The target is polyhydroxybutyrate depolymerase from Thermomonosporaceae.

Target sequence: MKIAARAATIVVTLLATLGAHPLPAGASDDAPGTSRHTIAMGDWNRPYLLHLPPERRSGEPLPLVVALHGGLNDPEYVRNQSGLDEAADAAGYAVAYPEGLLGTWNAGACCWFARWTGVDDVAFLDALIDTLVEQRVADPHRIFVTGFSNGGGMAYRYACERSARVAGIAVVSGALAIGCTPGHPTSVLAFHGTWDPSVPYHGGGNMDADVKFPFFSVQVTMEYWRWLNKLPALSWPVPGGPDGCVGTGPGPLLVALCTEQQGGHEWPAYASDLILDFFTARPSLPKTT

Starting minibinder sequence: SEELIEWLSGIIAEMDDDEKAKAREVLKILKKLNSDDDDDPEELGKRLLELAKTLSPKVLYVIKEVMKEPDVLEAIDDVIDEIDES

In silico complex, binder last:
């Protein structure tokens, strides 16, 4: 009885501390680790997490990954799901984890609140990247976007509409959900399970029943990106990738697909390391962009 | 889903009057947007966006959980109505 009463007191104290204790504002601007921030978008403050790697020289801008959570999720979910903090630390990247409207992204034909409201998530990501560049956190020539599910669709949208600002994207269990005519070539790495019930590998609708029109298969989507980039067929192994990964071969541009045979709607355990290797191999964006 | 309804009901009981009113209006808009007979989806979307900008963490959490399991929507709507009337 005394042990149970003490355990209950500890649990209540920890919950109250977590719920009531704000993270320090700008928990040291250059300090390694993860901190909470906001971006003012008119009368609206939109939150994001920022992760900085160890061993950073003060004021030196880093390559940046913008990591987009899945629908009805949040920044902490994708941070824990992906393990991107650890992969980024090893590669010397900053990671930003912005929060979608009510946990959703306006990727075009999907999803939920962000699609229904017509919120301009492209402008939000622009504002986030511009803020981090102005603060000298992010190198404007080394901007990358990754995302899961709904956030993967938003990564595609951002590359479609901001191709000159993005040196490459990585899409995990996502779908191209917008008409796409980018002005500049963009390297694309995709991961997709053949048994994904939410975003069908072979095409069709679902993403939990909120899609305006059915998705293309991931293979058709990769063929479209390959064609846009004027690259050969996906038939080469991806350096550092497992056997299920095929790409367009050597060169500054790469379109690649990692198929997870019998895989579900998930972020593969190997994906984040391969994503950072893929991004690191991309040439920097031109200074005139 | 009965465990989810009980959990969310506890959070709703801690909402103030403004939070409950906003939660109810959001749920009402979501029902209309999910139906095939929506009269003006653009106007509903504009109202949803303005509401979403003002939602407390408690309201945000409840709304997101309902969307993950939409079958609980009517039960949660009833919980909000019952508490609001008391």
């Amino acid at each position: 009885m005394k042990i149970a009463a003490r355990a209950a007191t500890i649990v209540v104290t920890l919950l109250a501390t977590l719920g009531a204790h704000p993270l320090p504002a700008g928990a040291s601007d250059d300090a390694p680790g993860t901190s909470r921030h906001t971006i003012a978008m008119g009368d609206w403050n939109r939150p994001y997490l920022l992760h900085l790697p160890p061993e950073r020289r003060s004021g030196e801008p880093l390559p940046l990954v913008v990591a987009l959570h899945g629908g009805l999720n949040d920044p902490e979910y994708v941070r824990n799901q992906s393990g991107l903090d650890e992969a980024a630390d090893a590669a010397g990247y900053a990671v930003a984890y912005p929060e979608g409207l009510l946990g959703t992204w306006n990727a075009g034909a999907c999803c939920w609140f962000a699609r229904w409201t017509g919120v301009d998530d492209v402008a939000f990501l622009d504002a986030l990247i511009d803020t981090l560049v102005e603060q000298r956190v992010a190198d404007p020539h080394r901007i990358f976007v990754t995302g899961f599910s709904n956030g993967g669709g938003m990564a595609y949208r951002y590359a479609c509409e901001r191709s000159a600002r993005v040196a490459g994207i990585a899409v995990v269990s996502g779908a191209l959900a917008i008409g796409c005519t980018p002005g500049h070539p963009t390297s694309v790495l995709a991961f997709h399970g053949t048994w994904d019930p939410s975003v069908p590998y072979h095409g069709g609708g679902n993403m939990d029943a909120d899609v305006k029109f059915p998705f293309f298969s991931v293979q058709v989507t990769m063929e479209y990106w390959r064609w846009l980039n004027k690259l050969p067929a996906l038939s080469w192994p991806v350096p550092g990738g497992p056997d299920g990964c095929v790409g367009t071969g050597p060169g500054p541009l790469l379109v690649a697909l990692c198929t997870e045979q019998q895989g579900g709607h998930e972020w593969p355990a190997y994906a984040s390391d391969l994503i950072l290797d893929f991004f690191t191999a991309r040439p920097s964006l031109p200074k005139t962009t | 889903s009965e465990e989810l309804i009980e959990w969310l009901s506890g959070i709703i009981a801690e909402m103030d009057d403004d939070e409950k009113a906003k939660a109810r209006e959001v749920l009402k808009i979501l029902k209309k947007l999910n139906s095939d007979d929506d009269d003006d989806p653009e106007e509903l979307g504009k109202r949803l966006l303005e509401l979403a900008k003002t939602l407390s963490p408690k309201v945000l959490y409840v709304i997101k959980e309902v969307m993950k399991e939409p079958d609980v929507l009517e039960a949660i709507d009833d919980v909000i109505d019952e508490i609001d009337e008391s």

All structures and binding effects described here are computed, not measured in a laboratory.

Does Ala52Phe, in the binder's third helix, weaken or strengthen binding? It is predicted to weaken it. Ala52 rests against target Leu102, while the variant has no reliably modelled placement. The site probably lacks room for an aromatic ring.

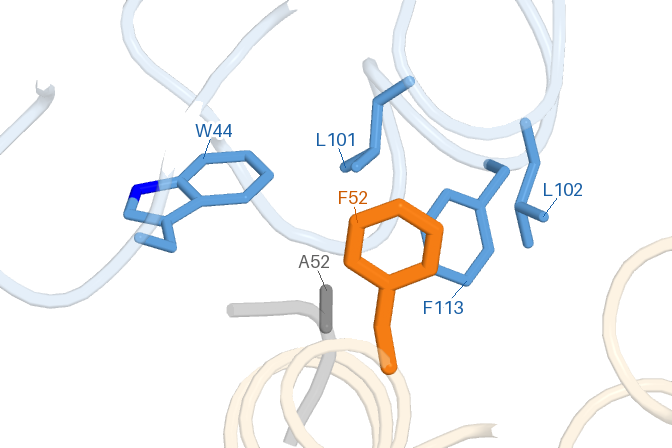
Ala52Phe near target Leu101 and Leu102, with the old side chain gray, the new one orange and target residues blue. These views use one predicted model apiece and draw its polar contacts as dashes; only those that persist from model to model count as bonds in the text.

How would you describe the impact of Lys64Thr, in the fourth helix? Strongly negative, according to the prediction. Lys64 lies against target Leu102, which a short, branched threonine may fail to reach, though the variant's contacts are uncertain.

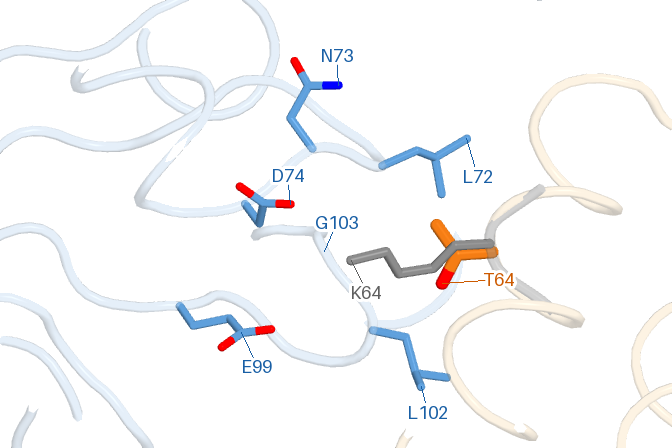
Lys64Thr overlaid on the parent's pose, near target Leu72, Asn73 and Leu102.

Relative to the parent sequence, would Ile63Trp be expected to raise or lower binding? Lower it sharply. Ile63, in the fourth helix, meets target Phe113. The variant cannot be placed with confidence, perhaps because tryptophan is too bulky here.

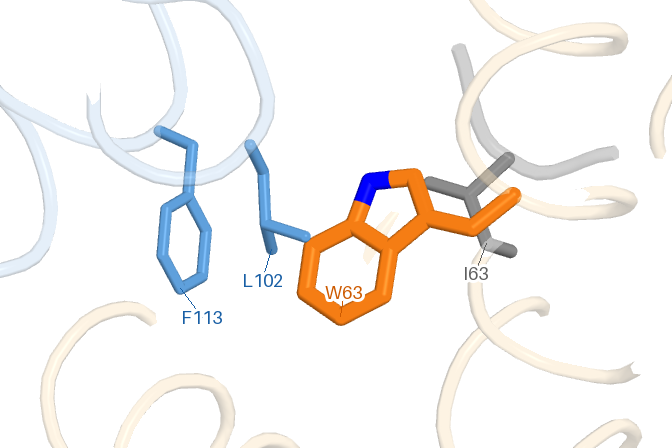
Ile63Trp with target Leu102 and Phe113.

Does Lys53Asp, in the third helix, weaken or strengthen binding? It greatly weakens predicted binding. Lys53 forms a salt bridge with target Asp43 and leans on target Trp44. The variant's position is unresolved, but aspartate would plausibly repel Asp43 and cover less of Trp44.

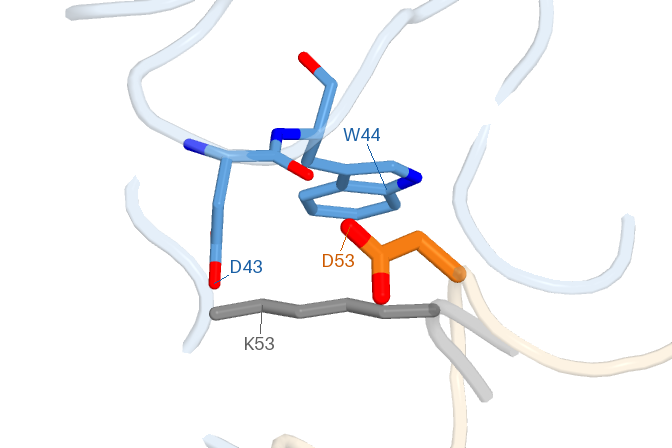
Lys53Asp overlaid on the parent's pose, with target Asp43 and Trp44.

What is the impact of Leu48Thr, also in the third helix? Negative, in the model. Leu48 contacts target Phe113 and Thr117. No dependable arrangement emerges with threonine, which may offer this patch too little nonpolar surface.

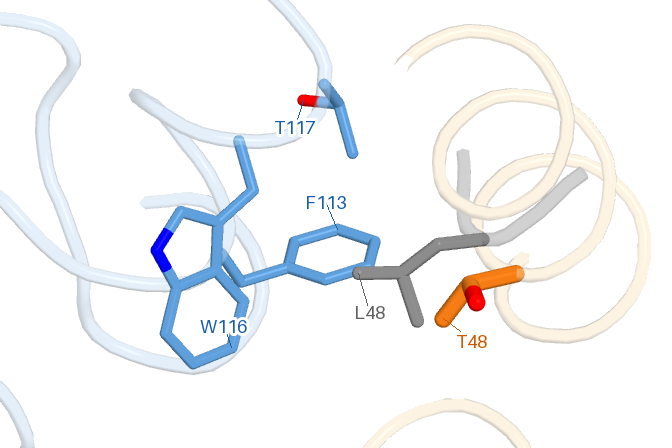
Leu48Thr with target Phe113, Trp116 and Thr117.

Would Lys53Met be expected to raise or lower binding? Lower it considerably, with no trustworthy placement for the variant. Methionine keeps a long chain that could meet target Trp44 but cannot form the salt bridge with target Asp43, suggesting that the positive charge matters.

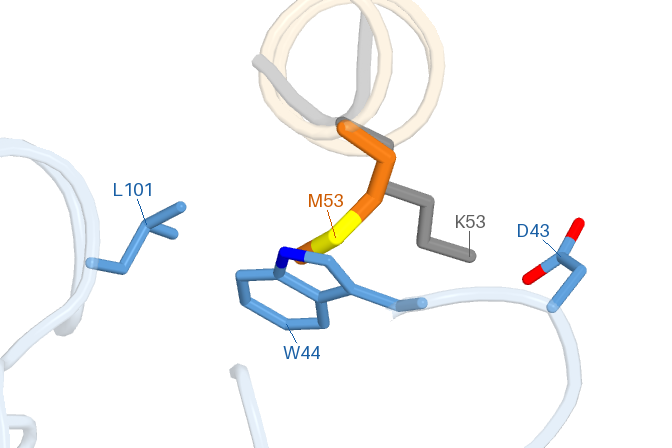
Lys53Met overlaid on the parent's pose, with target Asp43, Trp44 and Leu101.

Does Ile63Phe weaken or strengthen binding? It weakens modelled binding, though less than tryptophan does. Whether the contact with target Phe113 survives is unclear. Both results suggest that isoleucine fits better than an aromatic ring.

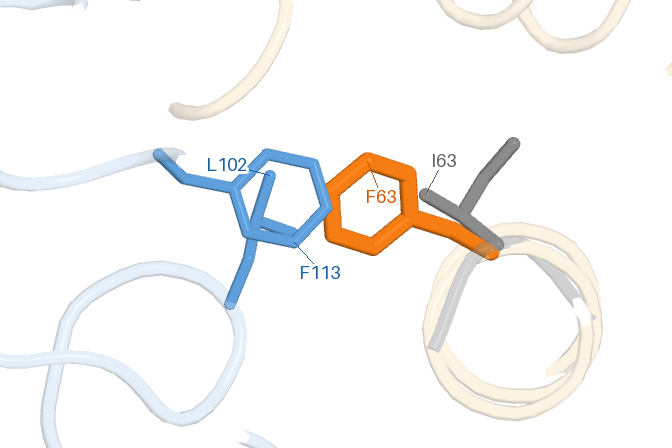
Ile63Phe overlaid on the parent's pose, with target Leu102 and Phe113.

How would you describe the impact of Leu33Phe, in the second helix? Strongly positive, by prediction, and this variant replaces the starting design as the parent sequence. Both side chains touch target Trp116, but phenylalanine may present a broader surface to its indole ring.

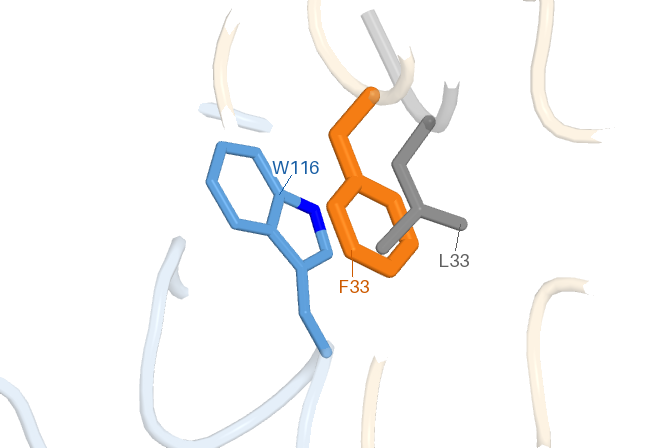
Leu33Phe with target Trp116.

Relative to the parent sequence, would Leu60Thr be expected to raise or lower binding? Raise it, and the mutation is carried forward. This fourth-helix position touches target Leu102 before and after, so the contacts alone do not explain the gain.

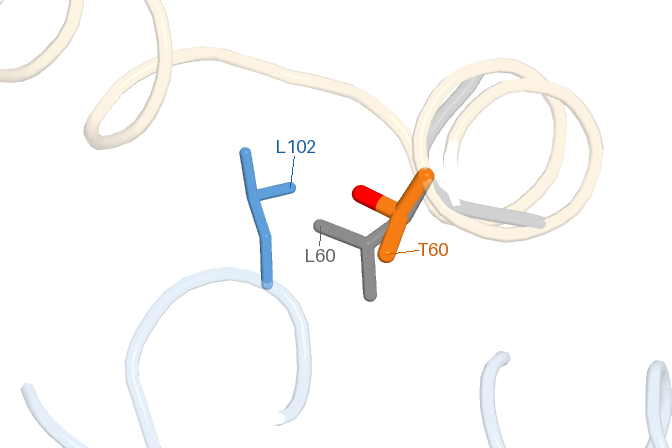
Leu60Thr with target Leu102, the old binder overlaid on the new pose.

Does Pro57Gly, in the fourth helix, weaken or strengthen binding? Neither; predicted binding is about steady, and the parent sequence keeps proline. Glycine allows more backbone flexibility, but neither residue maintains contact with the target.

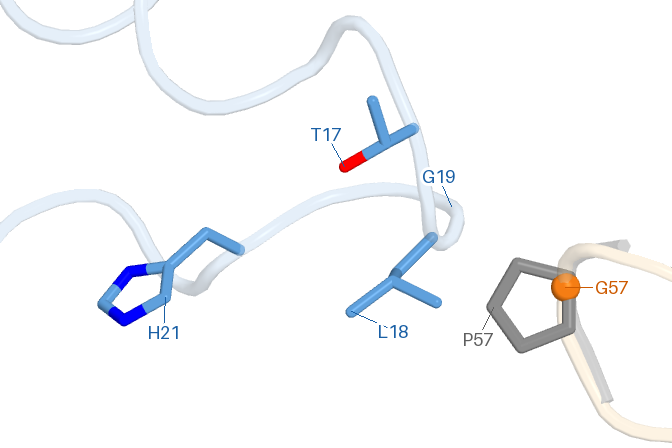
Pro57Gly with target Thr17, Leu18, Gly19 and His21.

What impact does Lys64Leu have? A strongly negative one, as computed. In the current parent sequence, Lys64 touches target Leu72 and Leu102 and hydrogen-bonds to the backbone of target Asn73. Leucine meets target Leu102 and Phe113, but its side chain cannot make that bond.

Binder Ala52 and Thr60 also lose touch with target Leu101 and Leu102, respectively, while binder Trp7 reaches target Arg6 and binder Tyr61 reaches target Arg6 and Thr9. This suggests that the interface shifts without lysine.

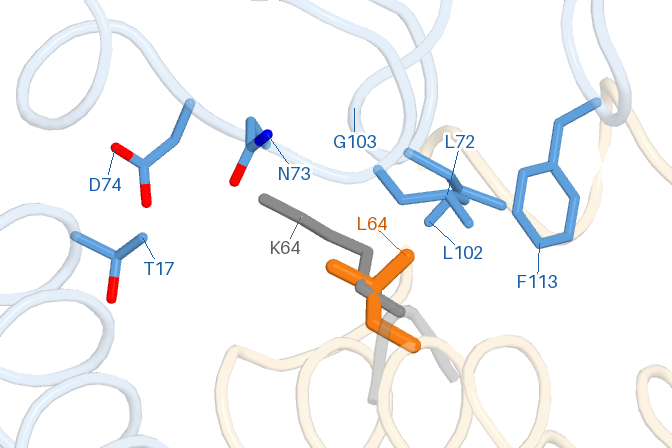
Lys64Leu with target Leu72, Asn73, Leu102 and Phe113.

Would Leu30Thr, in the second helix, be expected to raise or lower binding? Raise it substantially, and the mutation joins the parent sequence. Threonine retains leucine's contacts with target Phe113 and Trp116, while Asp36, in a binder loop, gains a salt bridge with target Lys212. The smaller side chain may let this region settle closer.

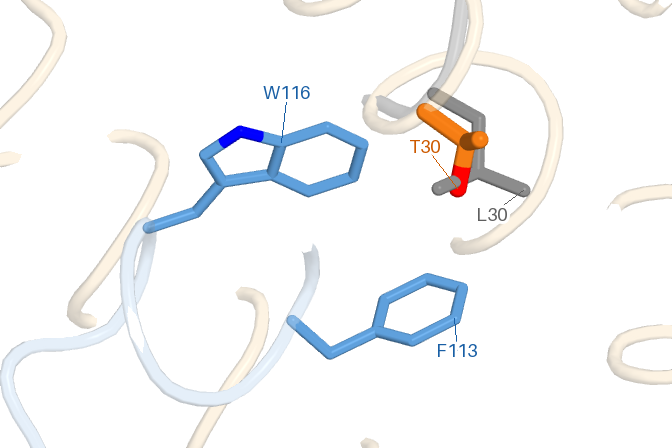
Leu30Thr with target Phe113 and Trp116.

Does the reversal Phe33Leu weaken or strengthen binding? Neither appreciably, in the prediction, so Phe33 stays. Either residue sits against target Trp116. The ring's earlier advantage may depend on its surroundings, since it is not apparent with binder Thr30 and Thr60 present.

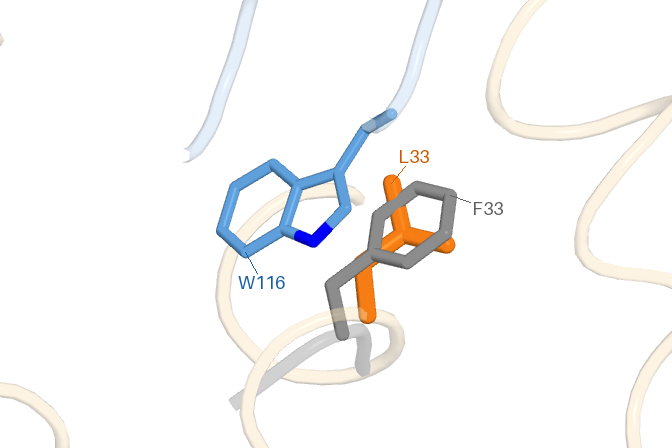
Phe33Leu with target Trp116, the old binder overlaid on the new pose.

How would you describe the impact of Lys64Tyr? Very negative, in the model. Tyrosine touches target Leu72, Leu102 and Gly103, as lysine now does, but hydrogen-bonds to the target backbone at Gly103 instead of Asn73. Binder Thr30 also parts from target Phe113, and binder Thr60 from target Leu102. The rigid ring may nudge the binder out of place.

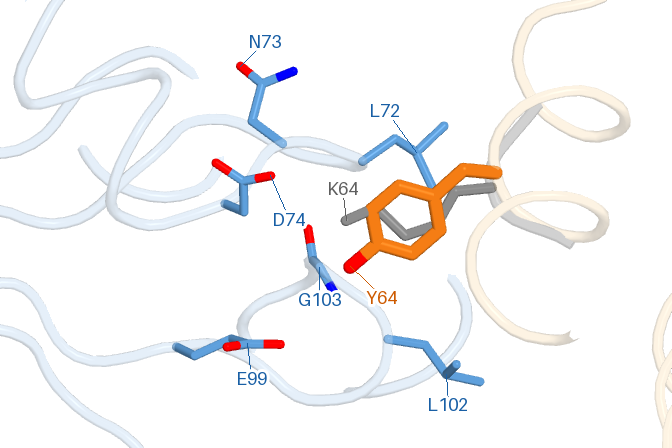
Lys64Tyr with target Leu72, Asn73, Leu102 and Gly103.

Would Glu50Asp, in the third helix, be expected to raise or lower binding? Neither; it would likely change little, and the parent sequence keeps Glu50. Glutamate sits near the like charge of target Asp43, whereas the shorter aspartate makes no lasting contact. Any repulsion therefore seems to cost little.

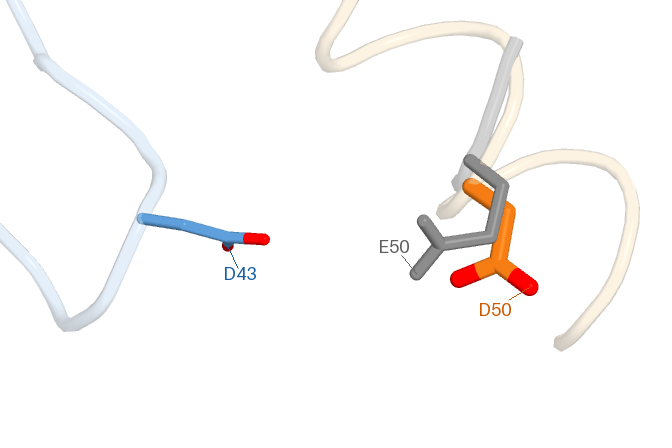
Glu50Asp with target Asp43.

Which design comes out best overall? The one combining Leu30Thr, Leu33Phe and Leu60Thr, which has a confidently modelled interface and is predicted to bind far better than the starting design.

Its sequence: SEELIEWLSGIIAEMDDDEKAKAREVLKITKKFNSDDDDDPEELGKRLLELAKTLSPKVTYVIKEVMKEPDVLEAIDDVIDEIDES

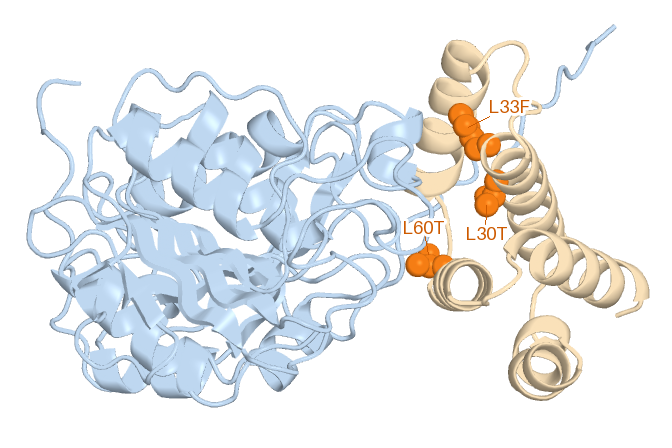
The whole final complex, with the target pale blue, the binder pale orange and the side chains changed by Leu30Thr, Leu33Phe and Leu60Thr as orange spheres.

What does this target want from a binder? The predictions favor closely fitted coverage of its hydrophobic patches. Around target Phe113, Trp116 and Thr117, they favor a small threonine at binder position 30, phenylalanine or (in the final setting) leucine at 33, and aliphatic Leu48 and Ile63. Against target Leu102, they favor the binder's compact Ala52 and Thr60. Binder Leu49, Leu55, Met67 and Lys68 add further contact, although no variant tests them.

The predictions also favor long, positively charged side chains at binder positions 53 and 64: Lys53 pairs with target Asp43, and Lys64 touches target Leu72 and Leu102 while reaching the backbone of Asn73. The salt bridge from binder Asp36 to target Lys212 may help, but is never tested alone. The computed results argue against replacing Lys53 or Lys64, putting aromatic rings at binder positions 52 or 63, or shrinking Leu48 to threonine.